Researcher: The target is a DUF2642 domain-containing protein from Brevibacillus, possibly just one domain of it: MSFEDKLRSYLGETVEVITGYQVTTGVLIRVTDSTATILASAAPGYGSDQQVTFQQDRITYVRIV

The starting binder is an antibody Fv: VH: QVQLQQSGAELMKPGASVKISCKATGYTFTNSIIEWVKQRPGHGLEWIGEILVEKGETHYNEKFKGKATFTADKSSNTAYMQLSSLTSEDSAVYYCARLRFIKTYFISYWGQGTSVTVSS VL: DIKMTQSPSSMYASLGERVTITCKASQDISNLLNWFQQKPGKSPKTLIYRASNLADGVPSRFSGSGSGQDYSLTISSLEYEDMGIYYCLQMFSETSTFGSGTKLEIK

Here is the predicted structure of the unmutated complex.
Amino acid sequence: MSFEDKLRSYLGETVEVITGYQVTTGVLIRVTDSTATILASAAPGYGSDQQVTFQQDRITYVRIV
Amino acid sequence: QVQLQQSGAELMKPGASVKISCKATGYTFTNSIIEWVKQRPGHGLEWIGEILVEKGETHYNEKFKGKATFTADKSSNTAYMQLSSLTSEDSAVYYCARLRFIKTYFISYWGQGTSVTVSS
Amino acid sequence: DIKMTQSPSSMYASLGERVTITCKASQDISNLLNWFQQKPGKSPKTLIYRASNLADGVPSRFSGSGSGQDYSLTISSLEYEDMGIYYCLQMFSETSTFGSGTKLEIK
Repeated sequence: MSFEDKLRSYLGETVEVITGYQVTTGVLIRVTDSTATILASAAPGYGSDQQVTFQQDRITYVRIV
Repeated sequence: QVQLQQSGAELMKPGASVKISCKATGYTFTNSIIEWVKQRPGHGLEWIGEILVEKGETHYNEKFKGKATFTADKSSNTAYMQLSSLTSEDSAVYYCARLRFIKTYFISYWGQGTSVTVSS
Repeated sequence: DIKMTQSPSSMYASLGERVTITCKASQDISNLLNWFQQKPGKSPKTLIYRASNLADGVPSRFSGSGSGQDYSLTISSLEYEDMGIYYCLQMFSETSTFGSGTKLEIK
């Protein structure tokens, strides 16, 4: 199973996306052949949820939380 | 409660363009994903594509690239699909639908459908 | 594109009968499969999501099962209101695809 296919199996799950030393948490909403998009929760009182798109080749790994 | 209200039936001539609206109420539109689906008699359901409303990002079924164009107006909570260069093959009922993705991943609610008829 | 092979294309069944409809995907879709019911003149209505989860407001006589490439929708005891066309949908790949539909009629 490719990384892309494994990632697609997580659609709709709350995931942590690790890019180097950074962790971004949100719901996985879209996977293309080169990207992944999550809806990241805003901190309370700090605006609205944001869609964040990652290049797959910059992702260290993804885990379900 | 979630509602998706689509614009009314359209009778069109070949070669024209039509714009179908899909007004959302009852949920937060700005972070939503709207799906578009085609249904012709005898051909079942076909996924046309989707729009990620917040940034206007669109993804199309390859079969519909150049035919369908999605837009959204966040101020009116309305998604749109424009169909160009209409032919008889475009005669169908078109649905907008809401993708629910938090702790799930499925089309949770469908608009009532918009009938488009292209006469020769 | 992932091809969804749905069977049967149509069927007749009696009230109270157990009904099973199947969809086979051309590759593993990791349970990202949904089932819809469409009654004449109406929009589709979601019955099952993620292969086996019952959508809100759907009667418990409906259930979904399967994994990998093979999925089934079951009606444990057919009721008159269950007539209509049933569709599966995979949302695993970048292009979502529907099965061809199953028309369910009651004798």

Where do they meet?

Modeller: The light chain covers a target helix bearing Asp5, Arg8 and Ser9. The heavy loops lie across target strands presenting hydrophobic Val27, Ile29 and Leu39, charged Arg30 and polar Gln51. Binder residues are marked heavy or light, and all others belong to the target. Numbering is sequential along each chain. All structures and changes in binding here are predictions rather than measurements. Each variant is built on, and compared with, the best design so far, called the reference.

Researcher: What comes of heavy p.Tyr105Phe with light p.Phe92Met?

Modeller: Heavy Tyr105 rests against Leu11, Gly12 and Ile29 and hydrogen-bonds to the Ile29 backbone. Light Phe92 lies against Asp5 and Arg8, its backbone bonding to Arg8. Predicted binding is greatly reduced, and no reliable pose emerges. Losing the hydroxyl, the light-chain ring or both could be responsible.

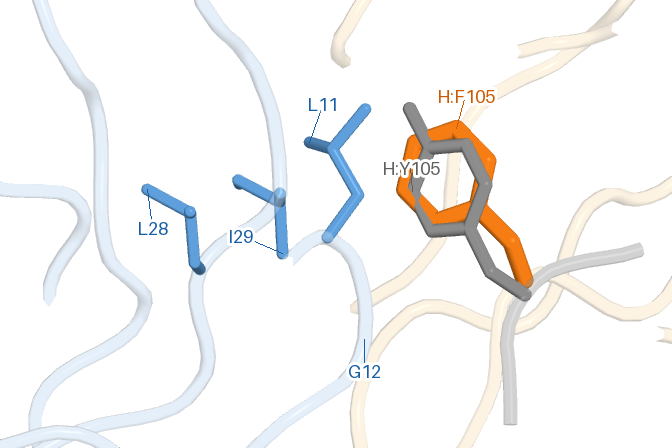
Heavy p.Tyr105Phe is laid onto the reference pose, with the old side chain gray, the new one orange, and target Leu11, Gly12, Leu28 and Ile29 blue. These views use one predicted model apiece and draw its polar contacts as dashes; the text follows the consensus of the predictions, so the two can differ.

Researcher: And light p.Phe92Leu alone?

Modeller: This replaces the same ring over Asp5 and Arg8. The variant ranks far lower and cannot be placed with confidence. Leucine is still hydrophobic, so the helix probably favors the size and flat face of phenylalanine.

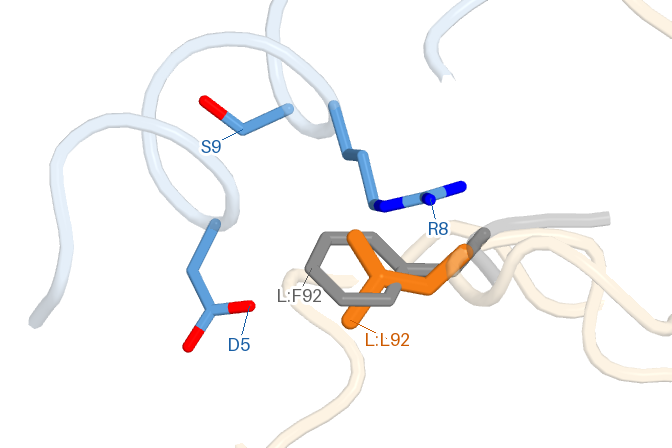
Light p.Phe92Leu is shown with target Asp5, Arg8 and Ser9.

Researcher: What about heavy p.Glu57Lys?

Modeller: Heavy Glu57 only grazes Thr53. The edit is predicted to be very harmful, leaving the pose uncertain. That faint contact does not explain the loss, though a positive charge may be unwelcome near Arg30.

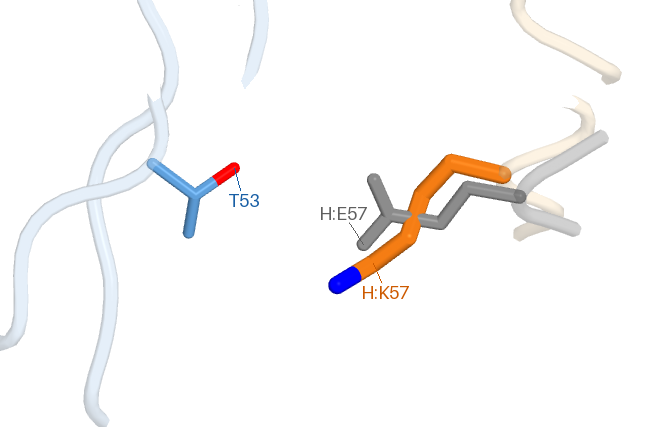
Heavy p.Glu57Lys is overlaid on the reference pose beside target Thr53.

Researcher: How does heavy p.Ile102Arg fare?

Modeller: Heavy Ile102 brushes Gly12 and Val27. Predicted affinity is higher, and this variant becomes the reference. The arginine forms a salt bridge with Asp49, so its length and charge likely turn an underused position into a useful one.

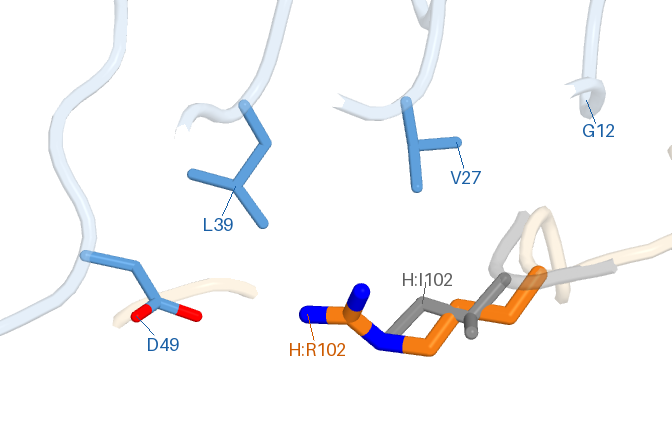
Heavy p.Ile102Arg appears with target Gly12, Val27, Leu39 and Asp49.

Researcher: What of heavy p.Phe101His with light p.Phe92His?

Modeller: Heavy Phe101 covers Ile29 and Leu39, while light Phe92 meets Asp5 and Arg8. The pair ranks far lower, with no dependable pose. Histidine is smaller and more polar, which may suit neither surface, but the two effects cannot be separated.

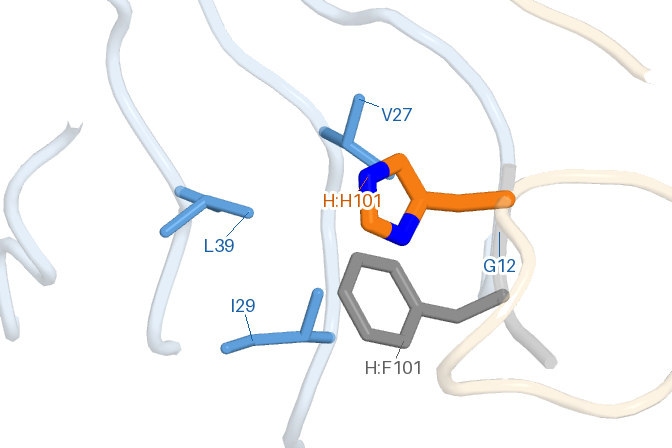
Heavy p.Phe101His is shown with target Gly12, Val27, Ile29 and Leu39.

Researcher: And heavy p.Glu50Asn with light p.Phe92Ser?

Modeller: Heavy Glu50 lies against Arg30 and forms a salt bridge with it, and light Phe92 sits on the helix. Predicted binding is sharply reduced, and the new contacts are uncertain. Asparagine lacks the charge and serine the broad packing surface, and either loss could contribute.

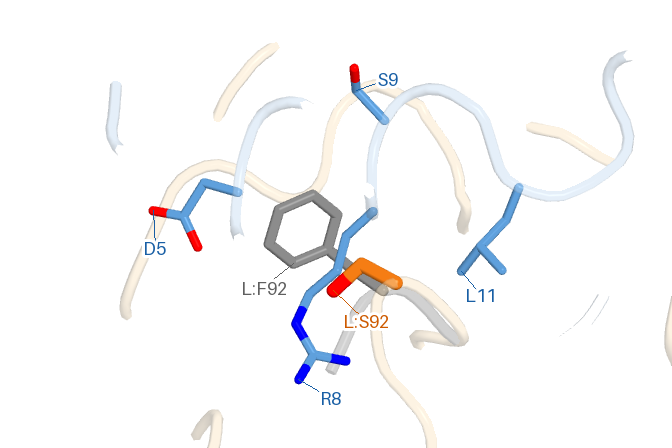
Light p.Phe92Ser is laid onto the reference pose near target Asp5, Arg8, Ser9 and Leu11.

Researcher: What happens with heavy p.Arg102Ile and heavy p.Tyr105Ile?

Modeller: Heavy Arg102 pairs with Asp49, and heavy Tyr105 spans Leu11, Gly12 and Ile29. Predicted affinity is lower. Heavy Ile102 merely skims Gly12, and heavy Ile105 keeps only Leu11. Light Arg50 also loses its hydrogen bond to the Leu11 backbone. Giving up the salt bridge probably explains part of the drop, leaving the tyrosine's share unclear.

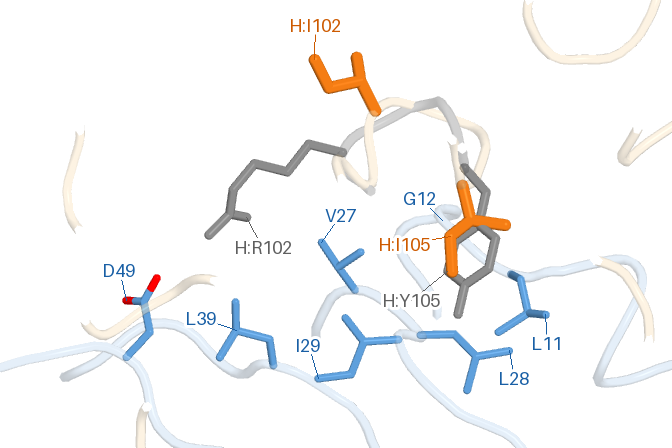
Heavy p.Tyr105Ile and p.Arg102Ile appear with target residues including Leu11, Gly12, Ile29 and Asp49.

Researcher: How about heavy p.Lys103Glu with light p.Phe92Ser?

Modeller: Heavy Lys103 bonds to Gly12, backbone to backbone, and light Phe92 contacts Asp5 and Arg8. Together the edits are predicted to be very harmful, and the pose is unresolved. Losing the ring is a plausible cause, given the leucine variant, although the charge reversal may add to it.

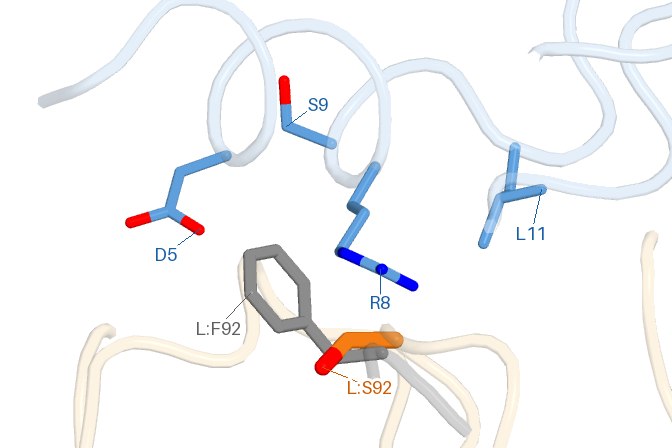
Light p.Phe92Ser is overlaid on the reference pose with target Asp5, Arg8, Ser9 and Leu11.

Researcher: What do heavy p.Glu54Gln and heavy p.Gly56Ser do?

Modeller: In the reference, heavy Glu54 lightly touches Ser48, Asp49 and Gln51, and heavy Gly56 has no lasting contact. Predicted binding is greatly improved, and both edits are carried forward. Heavy Gln54 hydrogen-bonds to the backbones of Asp49 and Gln51 and rests on Gln50. Heavy Ser56 finds no steady partner, while heavy Glu57 gains a bond to Thr53. The amide may help by supplying a donor and removing negative charge near Asp49, but serine could also help by shaping the loop.

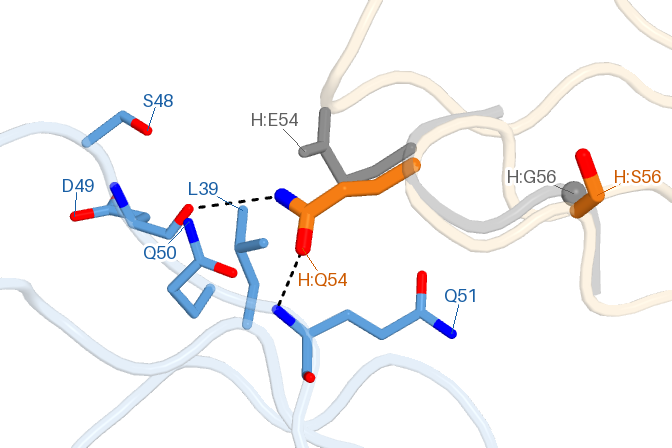
Heavy p.Glu54Gln and p.Gly56Ser are shown with target Leu39, Ser48, Asp49, Gln50 and Gln51.

Researcher: And heavy p.Gln54His with heavy p.His59Asp?

Modeller: Heavy Gln54 makes those backbone bonds, and heavy His59 leans on Arg30. This variant ranks far lower and has no trustworthy pose. Histidine may fail to reproduce the amide's bonds, or aspartate may sacrifice packing despite a charge that complements Arg30.

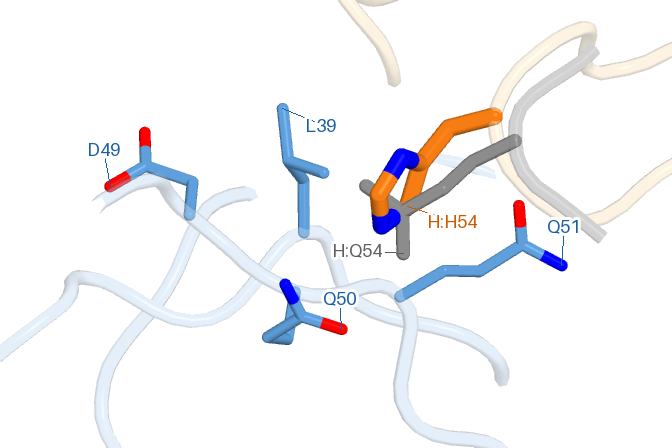
Heavy p.Gln54His is laid onto the reference pose beside target Leu39, Asp49, Gln50 and Gln51.

Researcher: What does heavy p.Lys55Leu change?

Modeller: Heavy Lys55 lies along Gln51 and bonds to its backbone. The edit is predicted to be harmful. Leucine still touches Gln51 and bonds to it through its own backbone. Heavy Asn31, Ser32 and Gln54 gain backbone bonds to Gln51, but heavy Glu57 loses its bond there, and heavy Leu52 leaves Ile29 and Gln51. The rearrangement apparently costs more than it returns.

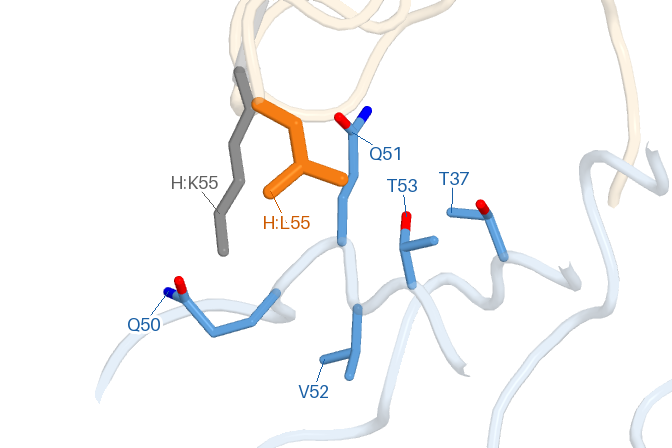
Heavy p.Lys55Leu appears with target Thr37, Gln50, Gln51, Val52 and Thr53.

Researcher: And heavy p.Glu50Gln?

Modeller: Heavy Glu50 holds Arg30 through packing and a salt bridge. Predicted binding is essentially unchanged, so the reference stays. Glutamine keeps the packing and hydrogen-bonds to Arg30, suggesting that a neutral acceptor can stand in for the charge.

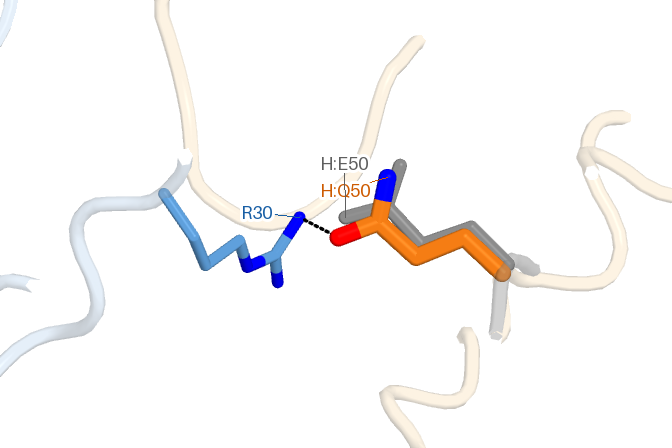
Heavy p.Glu50Gln is shown beside target Arg30.

Researcher: What about heavy p.Glu50Asp with heavy p.Lys103Pro?

Modeller: The glutamate pairs with Arg30, and the lysine's backbone bonds to Gly12. The variant ranks higher and becomes the reference. Heavy Asp50 keeps the salt bridge, while heavy Pro103 has no persistent contact. Heavy Thr30 and Asn31 gain bonds to Gln51, and heavy Leu52 meets Arg30, though some packing on Ile29 and Leu39 goes. Proline may stiffen its loop, or the shorter acid may reseat the interface. Neither can be credited alone.

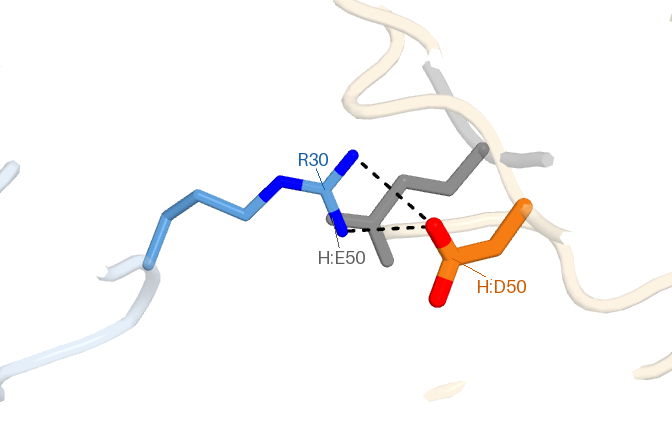
Heavy p.Glu50Asp is shown beside target Arg30.

Researcher: How do heavy p.Asp50Gln and light p.Phe92Ile fare?

Modeller: Heavy Asp50 pairs with Arg30, and light Phe92 now covers Asp5, Arg8 and Ser9. Predicted affinity is far lower. Glutamine again touches and bonds to Arg30, but isoleucine reaches only Arg8, without the backbone bond. Since glutamine can replace glutamate harmlessly, the missing ring is the likelier cause, though losing aspartate may count too.

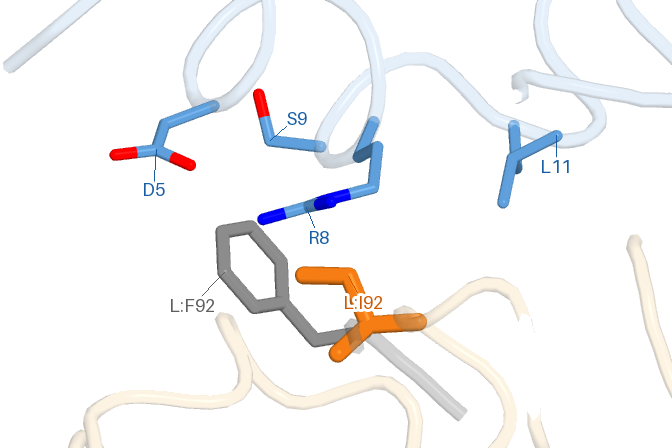
Light p.Phe92Ile appears with target Asp5, Arg8, Ser9 and Leu11.

Researcher: And heavy p.Tyr105Leu with light p.Ser93Tyr?

Modeller: Heavy Tyr105 still spans Leu11, Gly12 and Ile29, whereas light Ser93 just brushes Arg8. Predicted binding is much reduced. Leucine retains only Gly12 and lacks the bond to the Ile29 backbone, while light Tyr93 hardly engages Arg8. The contacts point toward the heavy edit without isolating it.

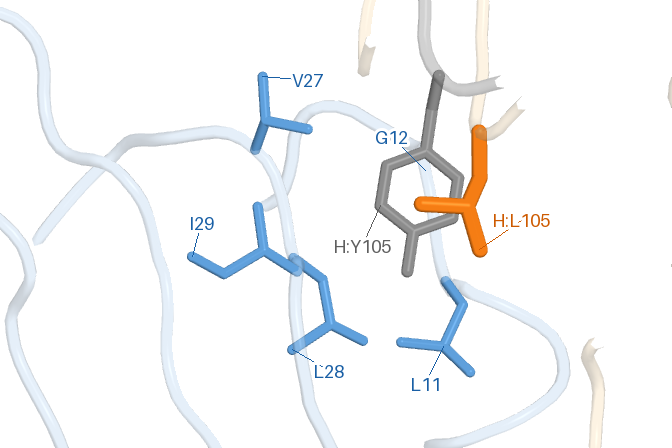
Heavy p.Tyr105Leu is shown with target Leu11, Gly12, Val27, Leu28 and Ile29.

Researcher: What of heavy p.Glu57Met with heavy p.Phe101Leu?

Modeller: Heavy Glu57 now holds Arg30 by a salt bridge and a backbone hydrogen bond, and heavy Phe101 covers Ile29 and Leu39. The variant ranks lower. Methionine only grazes Arg30, Thr37 and Thr53, and heavy His59 also leaves Arg30. Leucine keeps both hydrophobic partners, so the looser hold on Arg30 seems the likelier reason, though the smaller side chain may matter.

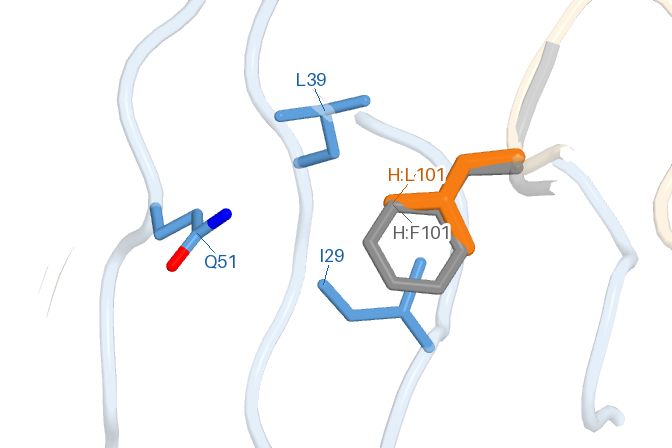
Heavy p.Phe101Leu appears with target Ile29, Leu39 and Gln51.

Researcher: Which design is best overall?

Modeller: It carries heavy p.Glu50Asp, p.Glu54Gln, p.Gly56Ser, p.Ile102Arg and p.Lys103Pro, with the light chain unchanged. Its predicted affinity is far higher than the starting design's, and its interface is confidently modelled. Its sequence is: VH: QVQLQQSGAELMKPGASVKISCKATGYTFTNSIIEWVKQRPGHGLEWIGDILVQKSETHYNEKFKGKATFTADKSSNTAYMQLSSLTSEDSAVYYCARLRFRPTYFISYWGQGTSVTVSS VL: DIKMTQSPSSMYASLGERVTITCKASQDISNLLNWFQQKPGKSPKTLIYRASNLADGVPSRFSGSGSGQDYSLTISSLEYEDMGIYYCLQMFSETSTFGSGTKLEIK

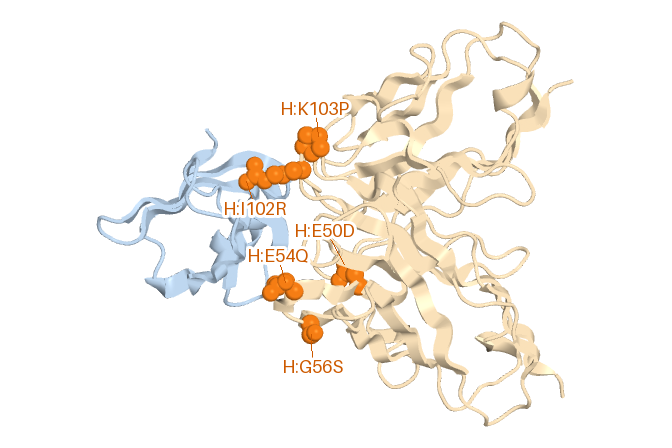
The whole final complex shows the target in pale blue and the binder in pale orange, with side chains that differ from the start as orange spheres.

Researcher: What does this target want from a binder?

Modeller: The predictions favor phenylalanine at light 92 against the helix, tyrosine at heavy 105 reaching the Ile29 backbone, and a large hydrophobic residue at heavy 101 over Ile29 and Leu39. Only the first rests on an isolated edit.

Around Arg30, they favor glutamate at heavy 57 and an acid at heavy 50, where glutamine can match glutamate. Near Asp49 and Gln51, they favor arginine at heavy 102, lysine at heavy 55 and a neutral amide at heavy 54. That amide's gain is shared with heavy Ser56, just as heavy Asp50's is with heavy Pro103.

They argue against shrinking the aromatic contacts, putting a positive charge at heavy 57, or trading the charged residues at heavy 55 and 57 for hydrophobic ones.